Our target is a DNA alkylation repair enzyme from Clostridia.

Here is its sequence: MDIFKTFYDARDDENAAKMSAYMKNKFPFLGIPKPIRAKLSKDFLKDKKKDKEVHWQFIFQCYDMPEREFHYFALDYLTAVKALLVSNDIDKIEKLIITNQRKDRHRHFKRGDT

And here is the starting minibinder: DEDEIEEIFEALLEILRDLAKLVSKKKKNKSKKKLIKFIEIILKFFAALMTGNPDEARELFAALEEEEEELKEE

Modelled complex:
Amino acid sequence: MDIFKTFYDARDDENAAKMSAYMKNKFPFLGIPKPIRAKLSKDFLKDKKKDKEVHWQFIFQCYDMPEREFHYFALDYLTAVKALLVSNDIDKIEKLIITNQRKDRHRHFKRGDT
Amino acid sequence: DEDEIEEIFEALLEILRDLAKLVSKKKKNKSKKKLIKFIEIILKFFAALMTGNPDEARELFAALEEEEEELKEE
């Protein structure tokens, strides 16, 4: 089963509104609390630990998704496969942080918050 | 505030650049366990910032600075 479809099928619009409001409406949310996200992703992440390398294209695919839980899931994945990291991956972690910083900066500038 | 958060992200990026330089100079077989530990702290710090948890982020930033000093001493 597609992990992206699994997350979308578990969305909760009422909870998504609460989670988005907590983050000052900077980001859309699916509405999946962390314990449920962990349960939904458990077998997927266990399988990914068997891979021979970190799949960076998947991580950036998660960051292309609008909903914030996919961005959190990208970090869940990296944490799960941390033993596969090599020194060359440091540059990719930097790129991921820059990508996230750009998203946060763009949303921040559109808000009228003090 | 938001300017402070942006400065924190810039500090994290500088730590990563320093780590990349350090790793490129070190012998391969002595540092992997410490490298993975340091990266794990980076990922936890990043997650704390993304979830808006400033107390956890502050604790993790202090742990990052300590781990960076230990890595440089090797």
């Amino acid at each position: 089963m597609d992990i992206f479809k699994t997350f979308y099928d578990a969305r909760d619009d009422e909870n998504a509104a609460k989670m988005s409001a907590y983050m000052k409406n900077k980001f859309p949310f699916l509405g999946i609390p962390k314990p449920i996200r962990a349960k939904l992703s458990k077998d997927f992440l266990k399988d990914k630990k068997k891979d021979k390398e970190v799949h960076w294209q998947f991580i950036f695919q998660c960051y292309d998704m609008p909903e914030r839980e996919f961005h959190y899931f990208a970090l869940d994945y990296l944490t799960a496969v941390k033993a596969l990291l090599v020194s060359n991956d440091i540059d990719k972690i930097e790129k991921l942080i820059i990508t996230n910083q750009r998203k946060d900066r763009h949303r921040h500038f559109k808000r009228g918050d003090t | 505030d938001e300017d402070e958060i942006e400065e924190i992200f810039e500090a994290l990026l500088e730590i990563l650049r320093d780590l990349a330089k350090l790793v490129s100079k070190k012998k391969k077989n002595k540092s992997k366990k410490k490298l993975i530990k340091f990266i794990e702290i980076i990922l936890k710090f990043f997650a704390a910032l993304m979830t808006g948890n400033p107390d956890e982020a502050r604790e993790l930033f202090a742990a990052l600075e300590e781990e960076e000093e230990e890595l440089k001493e090797e």

Every structure and binding effect we discuss is a computed prediction, not a measurement.

Let's talk about L12F, E40Q and L43F in the binder. Together they badly hurt predicted binding. At the start, L12 on helix 1 rests against target I97, while on helix 2, L43 meets target L78 and E40 forms a salt bridge with target K82. The mutant cannot be placed reliably, so crowding by the rings and loss of the charge pair are only possible causes. The starting design remains the parent, meaning our best design so far.

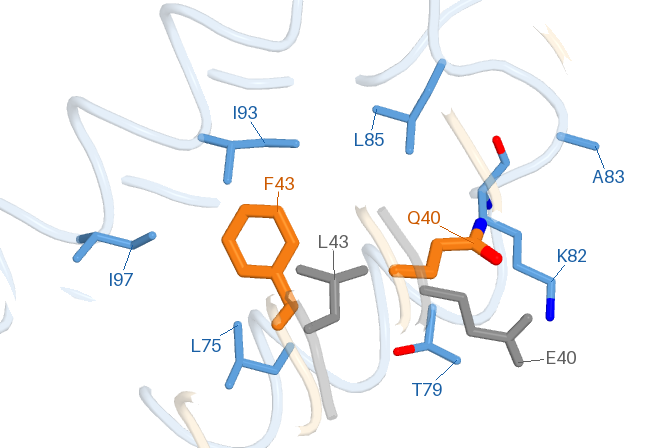
L43F and E40Q are overlaid on the parent's pose near target L75, K82 and I93, with old side chains gray, new ones orange and target residues blue. Here and below, any dashes link polar atoms that lie close in one sampled model; the discussion ignores those that don't recur across predictions.

For F46M with M50R, the predicted change in binding is a decrease. M46 keeps the phenylalanine's contacts with target L75, L96, I97 and N100. R50 gains a salt bridge to target D104, but gives up the methionine's packing against target Y63, Y72 and L75 and brings positive charge near target R68. That may be a poor trade, and we keep the parent.

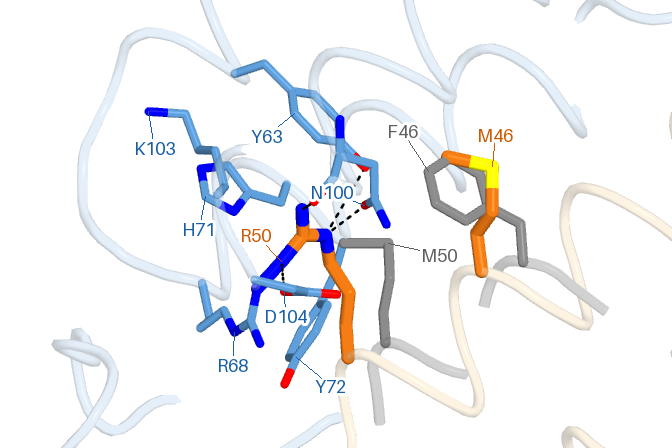
M50R and F46M are shown among target Y63, R68, Y72, N100 and D104.

A20K versus the parent: the predicted advantage goes to the mutant. Alanine on helix 1 only grazes target I90 and D91. Lysine lies against both and forms salt bridges with target D91 and E94. A long chain with a positive tip seems well suited to this acidic patch, and we carry the swap forward.

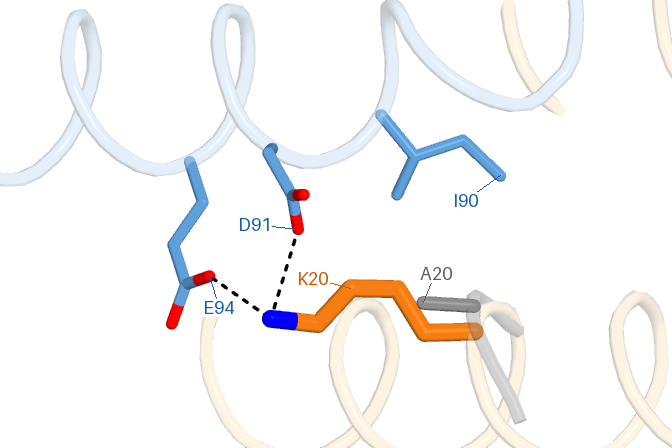
A20K appears beside target I90, D91 and E94.

With I39M and G52R, modelled binding comes out better than the parent's. Position 39 shifts from target I93 to L85, D89 and I90. In the loop after helix 2, glycine merely brushes target Y22, whereas arginine makes a backbone hydrogen bond with it, touches target M23 and pairs with target D104. These gains may outweigh repulsion from nearby target K26 and R68, though we cannot credit either swap alone. Both join the parent.

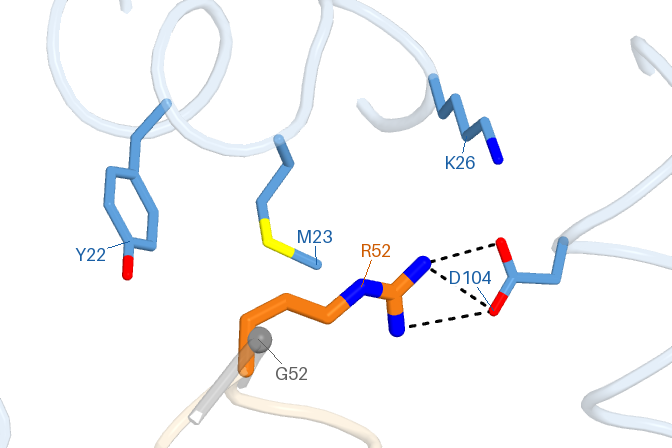
G52R is drawn with target Y22, M23, K26 and D104.

When we introduce K32Q, I36H and I42Y on helix 2, the predicted interaction suffers. Q32 loses a faint touch on target A83 and L85, but H36 adds a hydrogen bond to the target's L85 backbone, and Y42 reaches target I97. Elsewhere, binder L35 and L43 lose their packing against target S87 and I93, respectively. Perhaps the helix sits less snugly. We leave these swaps behind.

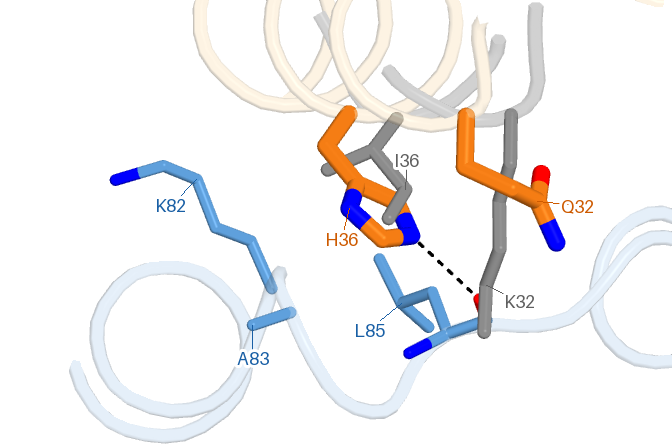
I36H and K32Q are shown near target K82, A83 and L85.

Checked in silico, T51V looks like a wash. Threonine and valine have similar shapes, and both lean on target Y72, which suggests that the hydroxyl contributes little. The parent keeps its threonine.

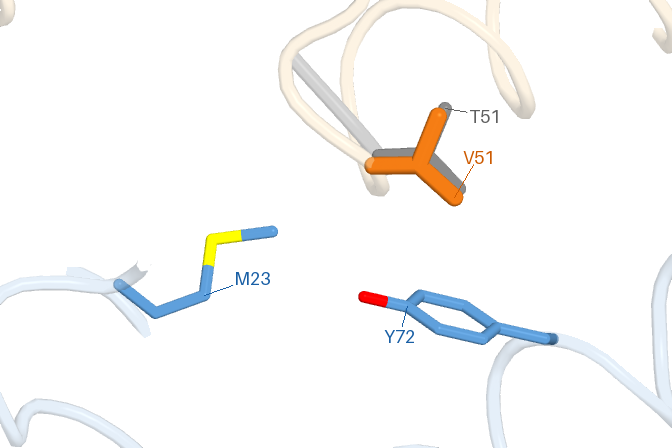
T51V appears with target M23 and Y72.

Let's talk about E6R, K44L and F46Y. They sharply reduce predicted binding. In the parent, E6 pairs with target R105, K44 skims target T79, and F46 nestles among target L75, L96, I97 and N100. The mutant has no trustworthy pose. We can only suspect that arginine repels target R105, or that tyrosine's hydroxyl fits poorly in a largely nonpolar site. The parent stands.

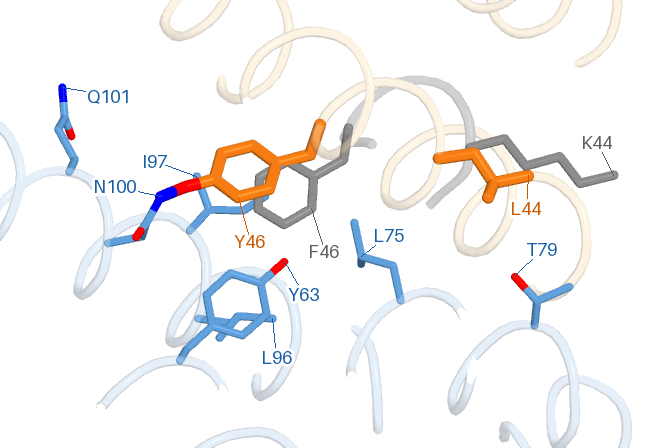
F46Y and K44L are drawn among target L75, T79, L96, I97 and N100.

For E6V, E40Q and F46D, the computed change in binding is a large decrease. The swaps remove the charges that pair with target R105 and K82, and put an acid where a ring meets target L75, L96 and I97. Burying charge is usually costly, but without a dependable model of this complex, the cause stays uncertain. None is kept.

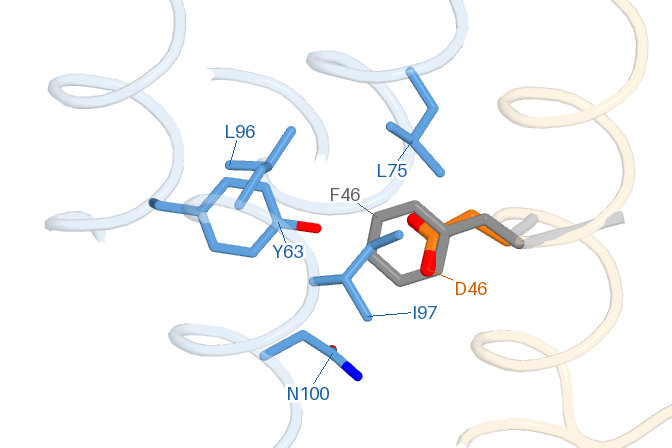
F46D is overlaid on the parent's pose beside target L75, L96, I97 and N100.

K21R and K32R versus the parent: the prediction is a tie. Position 21 has no lasting target contact with either side chain. R32 turns a glancing contact into hydrogen bonds with the target backbone at A83 and L85. These may simply replace bonds to water, and we stay with the parent.

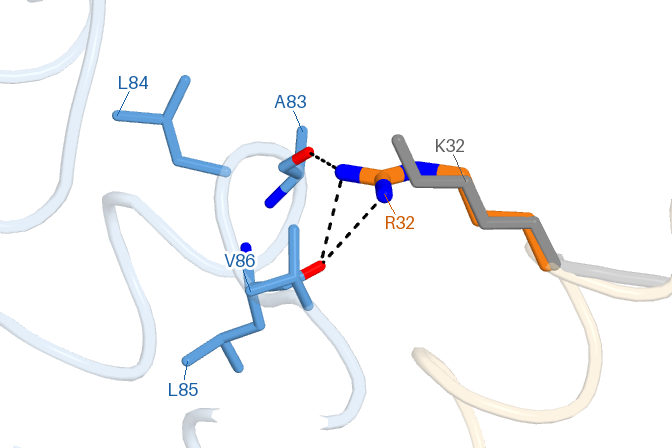
K32R is shown alongside target A83, L84, L85 and V86.

With M39E, L43Q and F46L, modelled binding comes out far worse. The parent's M39 lies against target L85, D89 and I90, its L43 against target L78 and I93, and its F46 in the site around target L75. No convincing pose emerges for the mutant. Making this greasy face polar, with an acid near target D89, is a plausible cause, but the swaps are not separated. We discard the set.

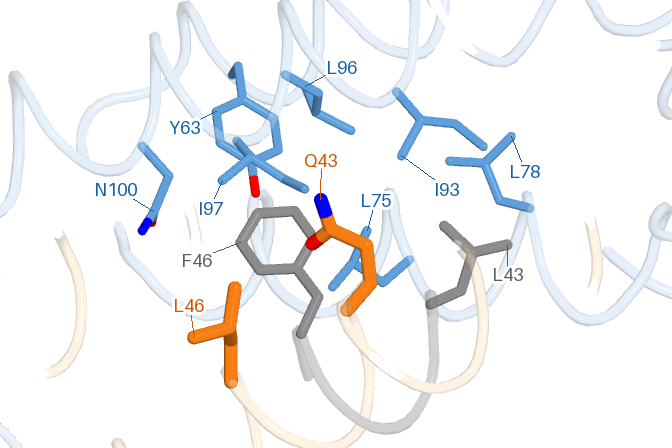
F46L and L43Q are overlaid on the parent's pose near target L75, L78, I93 and I97.

When we combine L35F, F46L and A47M, the predicted interaction benefits. L35 touches target S87, while F35 also covers target L85, V86 and I90. M47 reaches target Y72 and L75, where alanine hardly made contact. L46 keeps target L75 and N100 but lets go of L96 and I97. Broader packing along helix 2 may compensate for that loss. All three enter the parent, so leucine at 46 is acceptable, at least in this company.

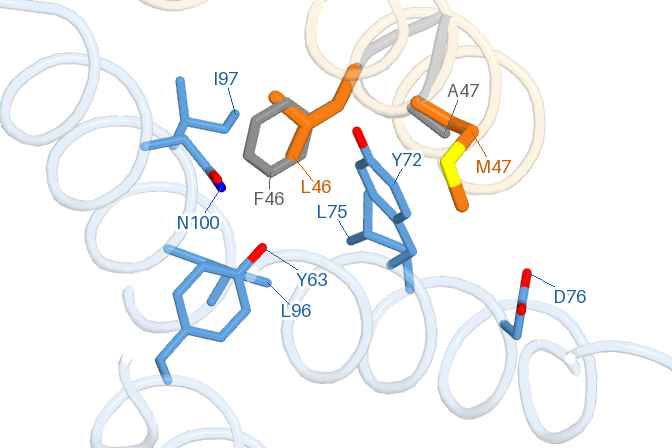
F46L and A47M appear among target Y72, L75, L96, I97 and N100.

Checked in silico, L46A looks like a major downgrade. Alanine touches target I97 but loses the leucine's contacts with target L75 and N100, and binder M50 also slips off target L75. Because this swap stands alone, we can pin the loss on position 46, where a methyl group probably leaves a hollow. Leucine stays.

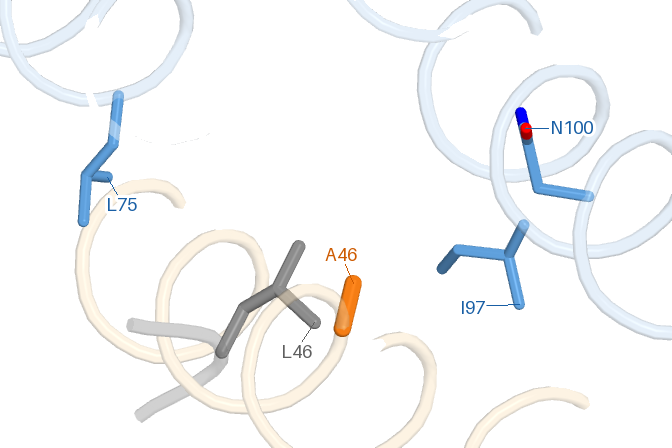
L46A is drawn with target L75, I97 and N100.

Let's talk about L19F, I36V and A63K. They help predicted binding. Yet position 19 still meets target I90, position 36 still meets target K82 and A83, and position 63 on helix 3 has no steady partner on the target. Binder M39 gains packing against target I90 and I93, hinting at a closer fit, but the contacts explain little else. This mutant becomes the parent.

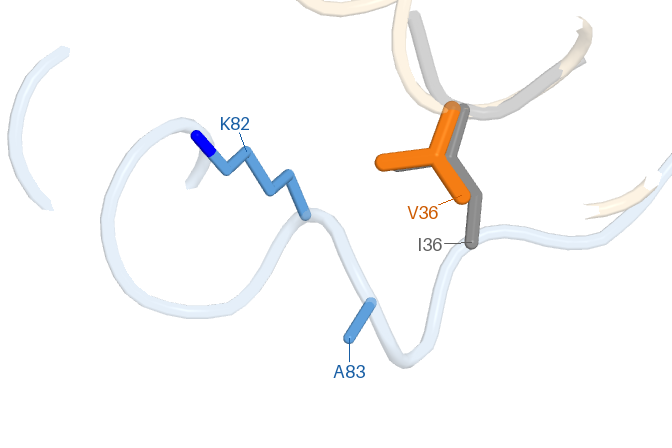
I36V is shown beside target K82 and A83.

For L12F, L13F and M39Q, the predicted change in binding is a steep decrease. The rings keep the leucines' contacts around target I97 and I98. Q39 hydrogen-bonds to the target backbone at V86 and S87 but abandons the methionine's packing against target L85 and I90, while binder E6 loses its hold on target Q101. Lost nonpolar contact or crowding on helix 1 could be responsible. We keep the parent.

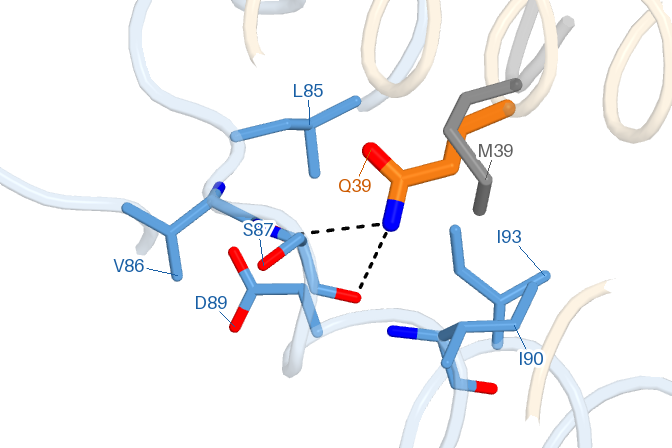
M39Q appears among target L85, V86, S87, I90 and I93.

E14A, L16T and K32R versus the parent: the computed result is about even. Position 14 stays out of steady contact, and R32 adds a hydrogen bond to the target's A83 backbone. T16 trades the leucine's packing against target I90, I93 and E94 for target I97. Either position 16 is tolerant or the effects cancel, and the parent is unchanged.

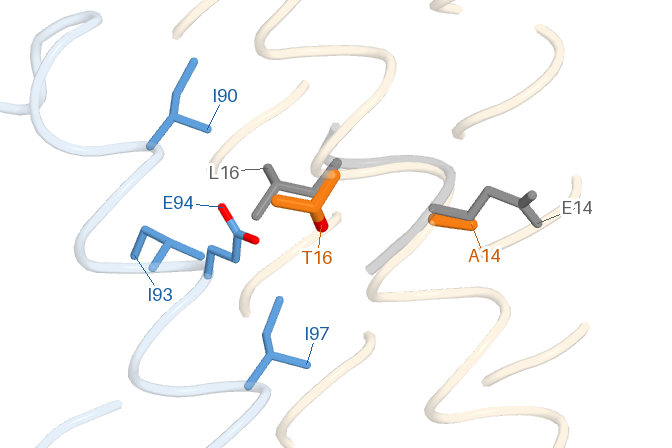
L16T and E14A are drawn with target I90, I93, E94 and I97.

With F9W, L16T and M50A, modelled binding comes out roughly equivalent to the parent's. W9 keeps target I97, N100 and Q101 but loses D104, and T16 again shifts to target I97. A50 gives up packing against target R68, H71, Y72, L75 and N100, and makes a backbone hydrogen bond with target Y72. The contacts do not explain why this costs so little. These swaps are not adopted.

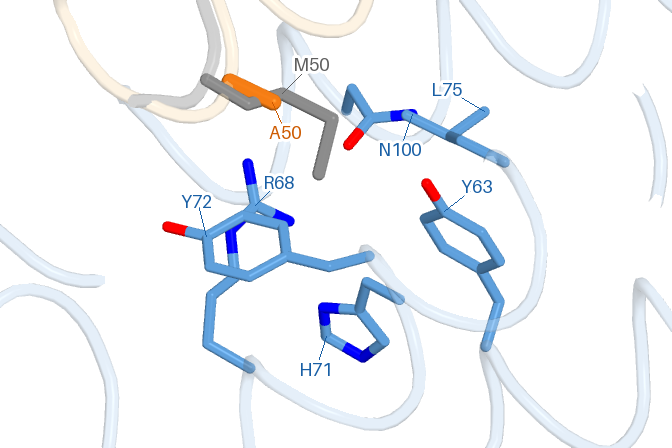
M50A is shown among target R68, H71, Y72, L75 and N100.

The best design overall carries L19F, A20K, L35F, I36V, I39M, F46L, A47M, G52R and A63K. It has a confidently modelled interface and is predicted to bind far better than the start.

Here is its sequence: DEDEIEEIFEALLEILRDFKKLVSKKKKNKSKKKFVKFMEIILKFLMALMTRNPDEARELFAKLEEEEEELKEE

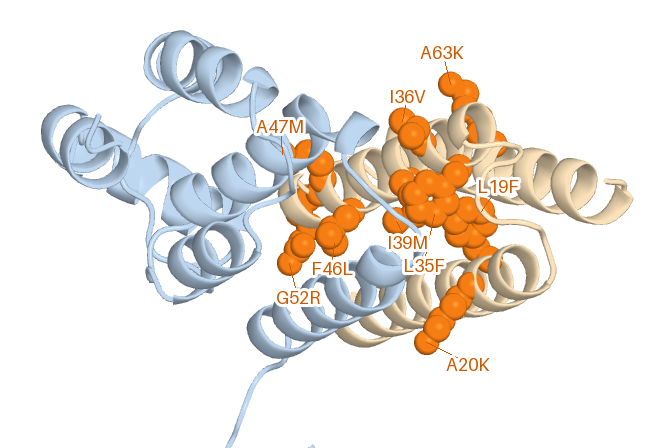
The whole final complex shows the target in pale blue and the binder in pale orange, with side chains changed from the start as orange spheres.

So what does this target want? The predictions favor a broad nonpolar face across two helices. On helix 1, binder F9, L12, L13, L16 and F19 cover target I90, I93, I97 and I98. On helix 2, F35 and M39 meet the region around target L85 and I90, while L43, L46, M47 and M50 cover target Y72, L75 and L78. Position 46 has the clearest need for hydrophobic bulk, such as leucine or phenylalanine. Positions 16 and 50 accept smaller residues in the combinations tried.

Around that face, the predictions favor complementary charges. Lysine at 20, near target D91 and E94, is the one gain traced to a single swap. Binder R17 and R52 pair with target E94 and D104, and binder E6 and E40 with target R105 and K82.

They disfavor alanine at 46 and, less certainly because the swaps come in groups, polar residues at 39, 43 or 46, phenylalanine at 12, arginine at 50, and loss of the acids at 6 and 40. Extra hydrogen bonds at the edge, as from arginine at 32, bring no clear predicted gain.